The target is a carrier domain-containing protein.

Target sequence: MNETTDVLSLSSQVKDLVLRSLDDSSKVSIGADEELTNHGLDSIKAVSLILELEEVFDIQFADEELLTEHFSTINKIVHQLQNKLAD

Starting nanobody, numbered sequentially along its chain: QVQLQESGGGLVQAGGSLRLSCAASGFTFPPSATGWYRQAPGKEREFVAWIISGGRTGYADSVKGRFTISRDNAKNTVYLQMNSLKPEDTAVYYCARLDRVGGDDYVYWGQGTQVTVSS

Structure prediction before any mutation:
């Protein structure tokens, strides 16, 4: 797999997971750098999303990786996943 | 009947310590996450700390280094040790439990316990 294909695949998967975590509140497309809290991702939903990412990608984030600012946008989440999956 | 019961709140001088407890009863399985939130009068409820399955923890920036979340699985209880308390920590503290079951999220809240930090 090449880097460009992996990034697009991860970004698409992350967007789908984020939209599902936001429930029925919005079907609007979310920009990859938009703050997810502006779209209803509160801290409880954020923890649930982190746990779902771990299940889907078969990974575990370490304590220092669980910083809320690391999961505040789609691009940041993709970055965290890329780093974790490269290990 | 499922229940979360907070305890350990009270009045303390600035610089002091308190330990909050959140006892869970009526649940037949361990939580996906348990956490603490707080709400001061006239403010939104804000995140304080989570402990996730496997024992991993996360904290709000405002409490890092001062607060520690922990759990005792034998007692079905989660604790929040609060050190170096400041007047801005004054709030009602709520315990929250997240259960992820078959792709669905279930959230439970306790009744809250008051923490008042005097200057």
């Amino acid at each position: 797999m090449n880097e460009t294909t992996d990034v697009l695949s991860l970004s698409s998967q992350v967007k789908d997971l984020v939209l599902r975590s936001l429930d029925d509140s919005s079907k609007v497309s979310i920009g990859a750098d938009e703050e997810l809290t502006n779209h209803g991702l509160d801290s409880i939903k954020a923890v649930s999303l982190i746990l779902e990412l771990e299940e889907v990608f078969d990974i575990q984030f370490a304590d220092e990786e669980l910083l809320t600012e690391h999961f505040s946008t789609i691009n940041k989440i993709v970055h965290q996943l890329q780093n974790k999956l490269a290990d | 009947q499922v229940q979360l019961q907070e305890s350990g709140g009270g009045l303390v001088q600035a610089g002091g310590s308190l330990r909050l407890s959140c006892a869970a009863s009526g649940f037949t399985f361990p939580p996906s996450a348990t956490g603490w939130y707080r709400q001061a009068p006239g403010k939104e409820r804000e995140f304080v700390a989570w402990i996730i399955s496997g024992g991993r923890t996360g904290y709000a920036d405002s409490v890092k280094g001062r607060f520690t979340i922990s759990r005792d699985n034998a007692k079905n209880t989660v604790y929040l040790q609060m050190n170096s308390l400041k007047p801005e920590d004054t709030a009602v503290y709520y315990c929250a439990r997240l259960d992820r079951v078959g792709g669905d999220d279930y959230v439970y809240w306790g009744q809250g316990t008051q923490v008042t930090v005097s200057s």

All structures and binding outcomes here are computed predictions, not measurements.

The first mutant changes L to N at position 98 and R to G at position 100, both in the binder's CDR3, and is predicted to weaken binding greatly. In the starting design, L98 rests against target S48, while R100 hydrogen-bonds to S48, lies along L51 and forms salt bridges with E52 and E55. Glycine cannot replace these interactions, although the changes may share the blame. The start remains the working design.

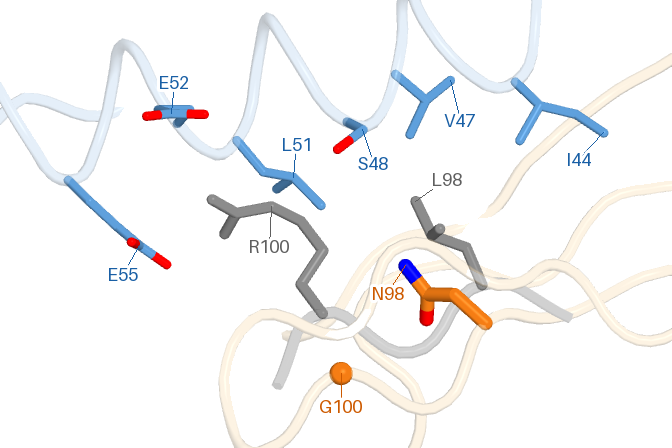
R to G at 100 and L to N at 98, overlaid on the earlier pose near target S48, L51, E52 and E55, with old side chains gray, new ones orange and target residues blue. Each close-up shows one of several predicted models, with close polar atoms joined by dashes; the text goes by what most predictions agree on, which may be fewer bonds.

Changing S to Y at position 32 in CDR1 and T to V at position 57 in CDR2 is predicted to weaken binding sharply. Binder S32 only grazes target L51, as T57 does D63 and L66. Such light contacts do not explain the loss, and the mutant cannot be placed reliably on the target.

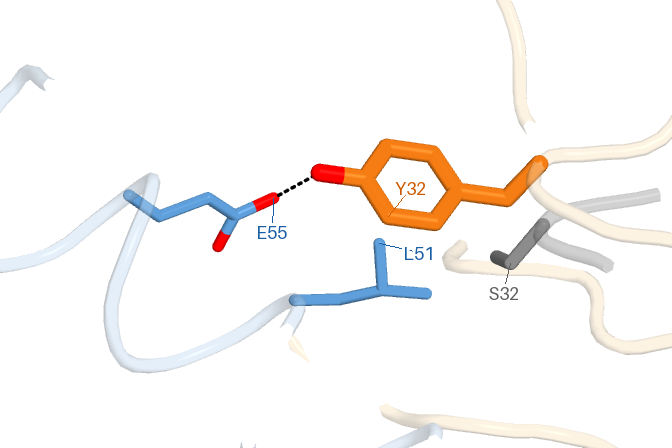
S to Y at 32, beside target L51 and E55.

The next mutant combines S to W at position 32 with two CDR3 changes, D to S at position 105 and V to I at position 107. Predicted binding weakens. Binder D105 normally hydrogen-bonds to target S48, and V107 sits against target I44. A lost bond or added bulk could be responsible, but the new contacts are uncertain.

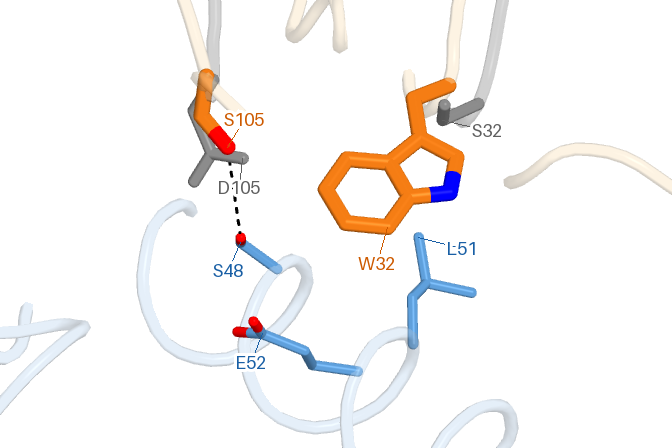
S to W at 32 and D to S at 105, with target S48, L51 and E52.

With I to L at position 52 in CDR2 and R to Y at position 100, binding is expected to weaken. Binder I52 meets target L51, a hydrophobic role that leucine might also fill. Tyrosine, however, offers no positive charge to target E52 and E55. That makes it the likelier cause, though no dependable structure confirms this.

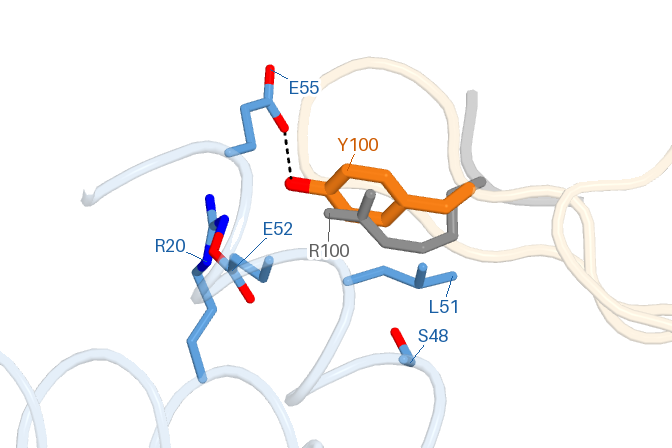
R to Y at 100, near target S48, L51, E52 and E55.

On its own, R to Y at position 100 is predicted to weaken binding greatly. The mutant's placement is unresolved, but the loss now belongs to one change. Tyrosine can both pack and donate a hydrogen bond, so the inference is that this acidic stretch of target helix favors arginine's charge and flexible reach.

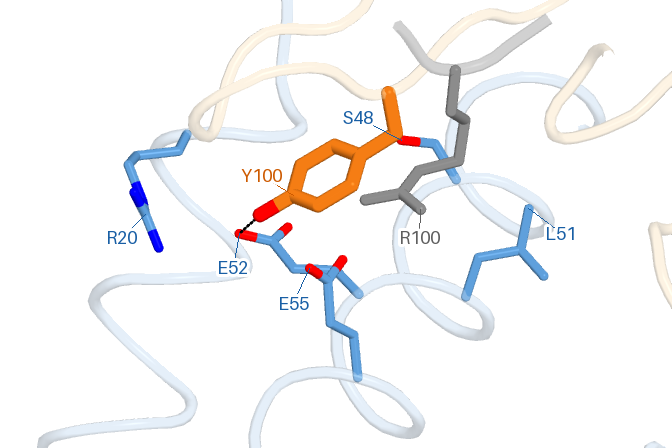
R to Y at 100, shown with target R20, S48, L51, E52 and E55.

A mutant carrying S to R at position 32, R to S at position 100 and D to Y at position 105 has much weaker predicted binding. It removes both side chains that hydrogen-bond to target S48, one of which also supplies the salt bridges to E52 and E55. No clear binding arrangement emerges, and an arginine in CDR1 apparently does not compensate.

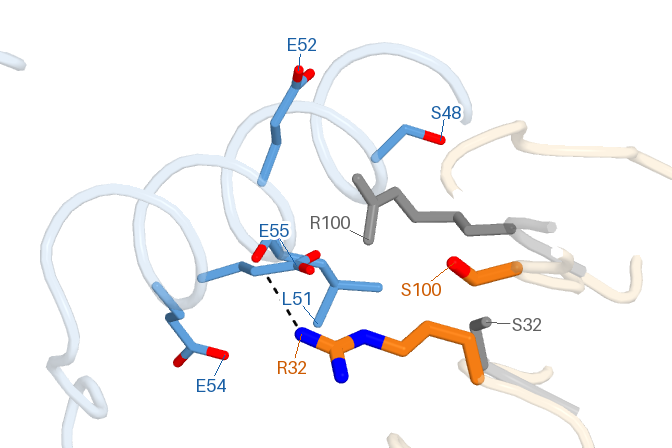
R to S at 100 and S to R at 32, with target S48, L51, E52, E54 and E55.

Together, S to R at position 32, R to V at position 100 and D to H at position 105 are predicted to weaken binding. Valine is short and uncharged, so it cannot pair with the target glutamates as R100 does. Without a trustworthy model of the complex, the parts played by the other changes remain open.

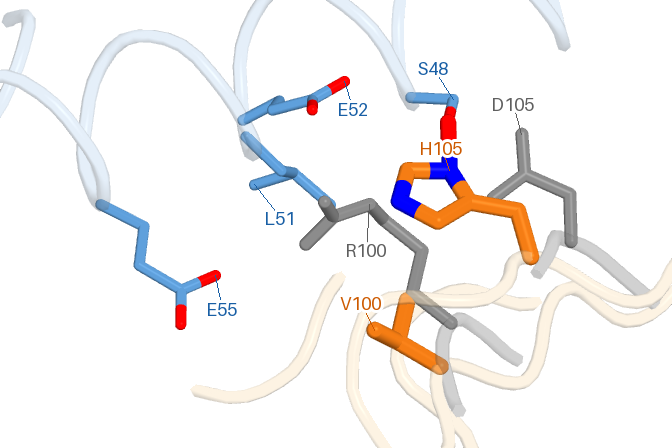
R to V at 100 and D to H at 105, near target S48, L51, E52 and E55.

The single change of S to I at position 32 weakens predicted binding. A hydrophobic side chain might seem a natural partner for target L51, which serine only brushes. The result suggests instead that a small or polar residue suits this position, although where the isoleucine would lie is unclear.

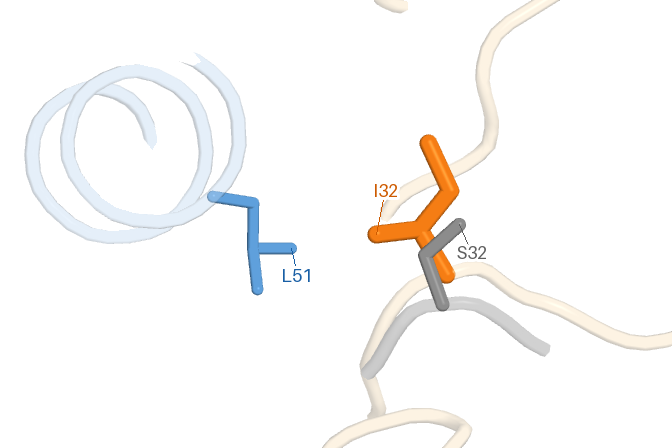
S to I at 32, beside target L51.

Changing W to S at position 50 in CDR2 is predicted to weaken binding severely. The tryptophan ring covers target V47, and serine has little nonpolar surface to offer in its place. The mutant has no reliable bound structure, but the loss of that hydrophobic contact is a plausible cause.

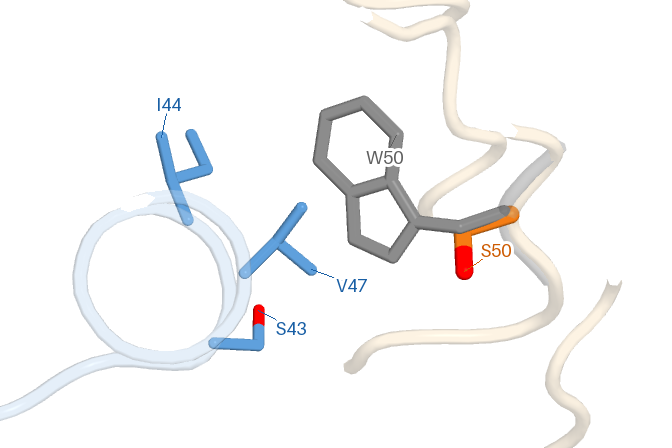
W to S at 50, overlaid on the earlier pose near target S43, I44 and V47.

Another mutant joins S to R at position 32, R to Y at position 100 and V to Y at position 101 in CDR3. Modelled binding is far weaker. Binder V101 has no lasting contact with the target, and the new side chains cannot be located with confidence. Tyrosine at 100 is enough by itself to produce a loss of this size.

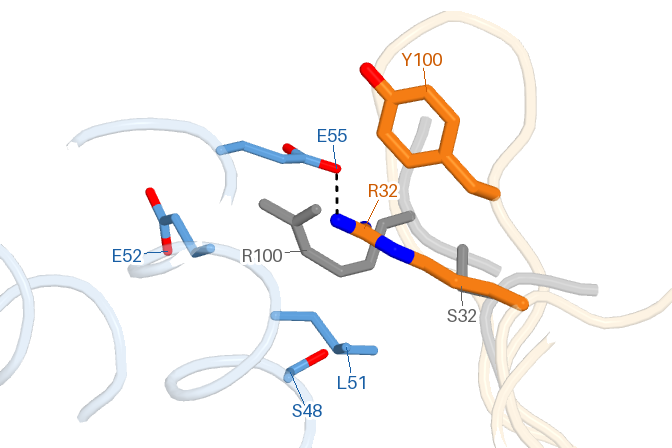
R to Y at 100 and S to R at 32, with target S48, L51, E52 and E55.

Pairing R to T at position 100 with D to N at position 105 is expected to weaken binding. Both new residues could in principle hydrogen-bond to target S48, as the old ones do, though their geometry is uncertain. Neither can form a salt bridge, which suggests that polarity alone is insufficient here.

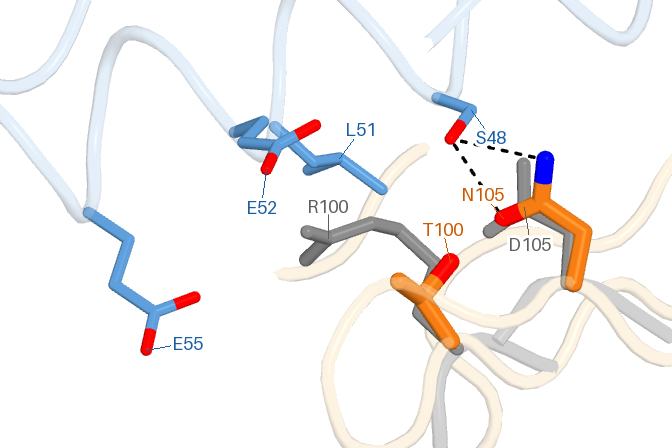
R to T at 100 and D to N at 105, near target S48, L51, E52 and E55.

Taken alone, I to L at position 52 leaves predicted binding essentially unchanged. Isoleucine's close contact with target L51 gives way to glancing contacts with V47, L51 and L66. This hydrophobic patch seems to accept either shape, and the starting sequence is still the working design.

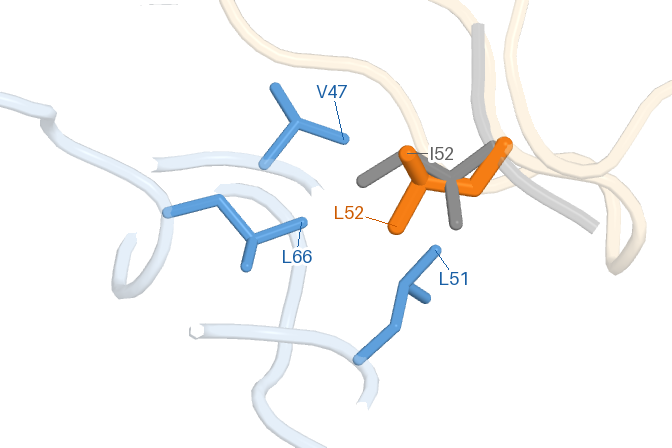
I to L at 52, among target V47, L51 and L66.

Within CDR2, the combination of I to L at position 52, R to N at position 56 and T to H at position 57 is predicted to strengthen binding. N56 replaces arginine's salt bridge to target E54 with a hydrogen bond. It keeps the contact with target Q60 and the bond to the F61 backbone, and also reaches L66. H57 hydrogen-bonds to target D63 through both backbone and side chain, where threonine made only faint contact.

Meanwhile, binder L52 sits against target L51, and the backbone of binder G54 gains a hydrogen bond to Q60. The loop appears to seat more closely, though no single change can take the credit. All three pass into the working design.

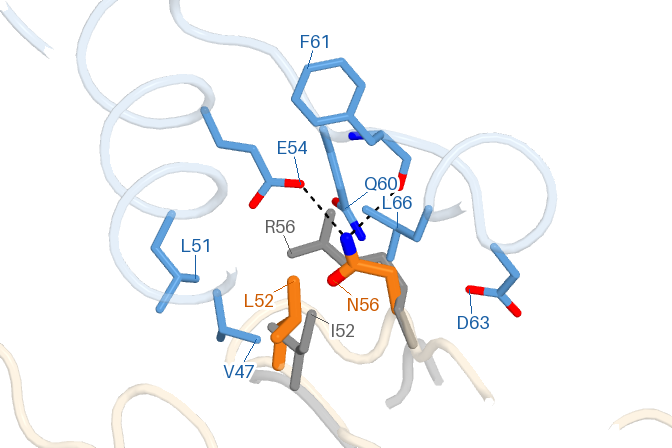
R to N at 56 and I to L at 52, with target L51, E54, Q60, F61 and L66.

On this background, G to E at position 54 and N to S at position 56 are predicted to weaken binding greatly. Serine may be too short to bridge target E54 and the F61 backbone. Replacing glycine could disturb the backbone bond to target Q60, and it adds negative charge near an acidic surface. The complex is too uncertain to distinguish these explanations, and neither change is kept.

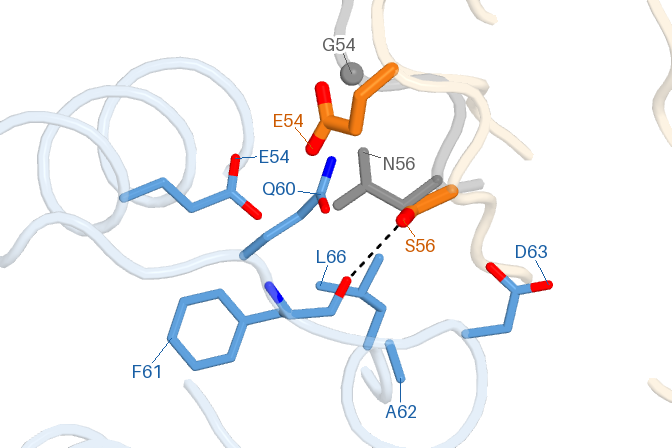
N to S at 56 and G to E at 54 of the binder, near target E54, Q60, F61 and D63.

Changing H to T at position 57 and G to I at position 58, both in CDR2, strengthens predicted binding. The restored threonine loses histidine's packing against target D63 but keeps the hydrogen bonds. Isoleucine presses against target L66, which glycine scarcely reached. This added hydrophobic contact is a plausible source of the gain, although it is not tested separately. The mutant becomes the working design.

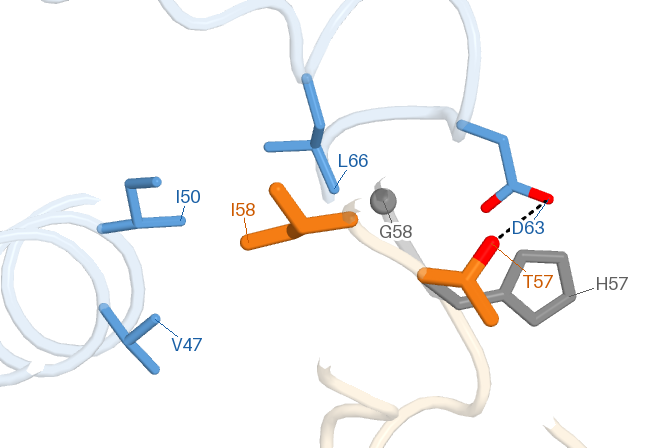
H to T at 57 and G to I at 58, with target V47, I50, D63 and L66.

With G to D at position 55 in CDR2, binding is predicted to strengthen. Glycine has no steady partner on the target, and aspartate only skims target D63, which carries the same charge. The contacts therefore do not explain the gain, and an effect on loop shape is only a possibility. The change is kept.

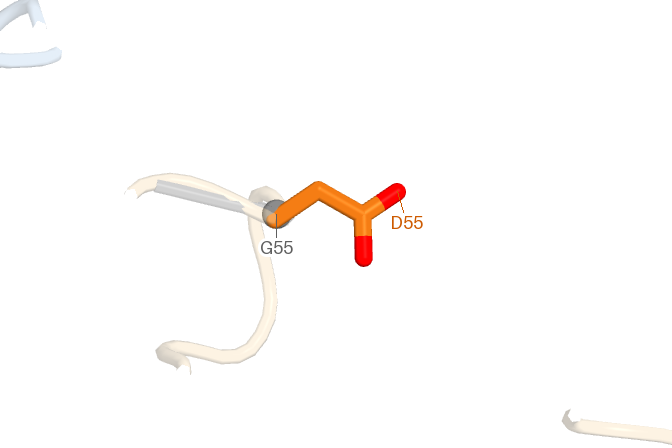
G to D at 55, with no target residue close enough to be drawn.

The best design of the series differs from the start by carrying L52, D55, N56 and I58, and is predicted to bind far more strongly, with a confidently modelled interface.

Final sequence: QVQLQESGGGLVQAGGSLRLSCAASGFTFPPSATGWYRQAPGKEREFVAWILSGDNTIYADSVKGRFTISRDNAKNTVYLQMNSLKPEDTAVYYCARLDRVGGDDYVYWGQGTQVTVSS

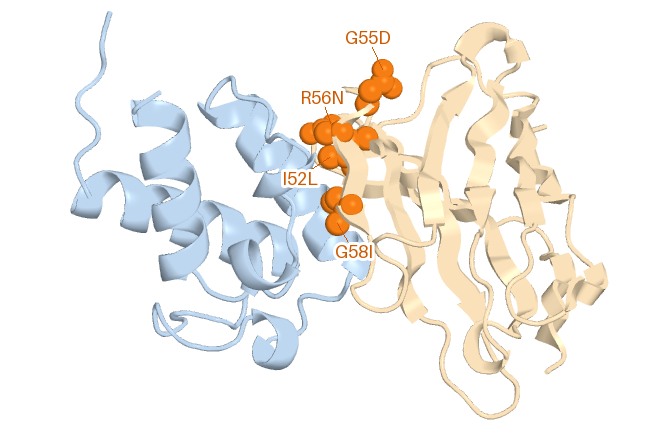
The final complex, with the target pale blue, the binder pale orange and side chains that differ from the start as orange spheres.

The predictions favor a binder that combines charge pairing, hydrophobic cover and a well-seated CDR2. R100 supplies a long, positive side chain for target E52 and E55, and W50 a broad ring for V47. Leucine or isoleucine at 52 meets target L51, and I58 meets L66. The favored loop also has G54 bonding to target Q60, N56 to target E54 and F61, and the backbone of T57 to D63, with aspartate preferred over glycine at 55. Around this core, binder L98 and D105 engage target S48, V107 and W109 cover I44, and Y37 and F47 meet S43, although their individual contributions are untested.

The predictions disfavor replacing R100, shrinking W50 to serine, putting a bulky residue at 32, and combining glutamate at 54 with serine at 56.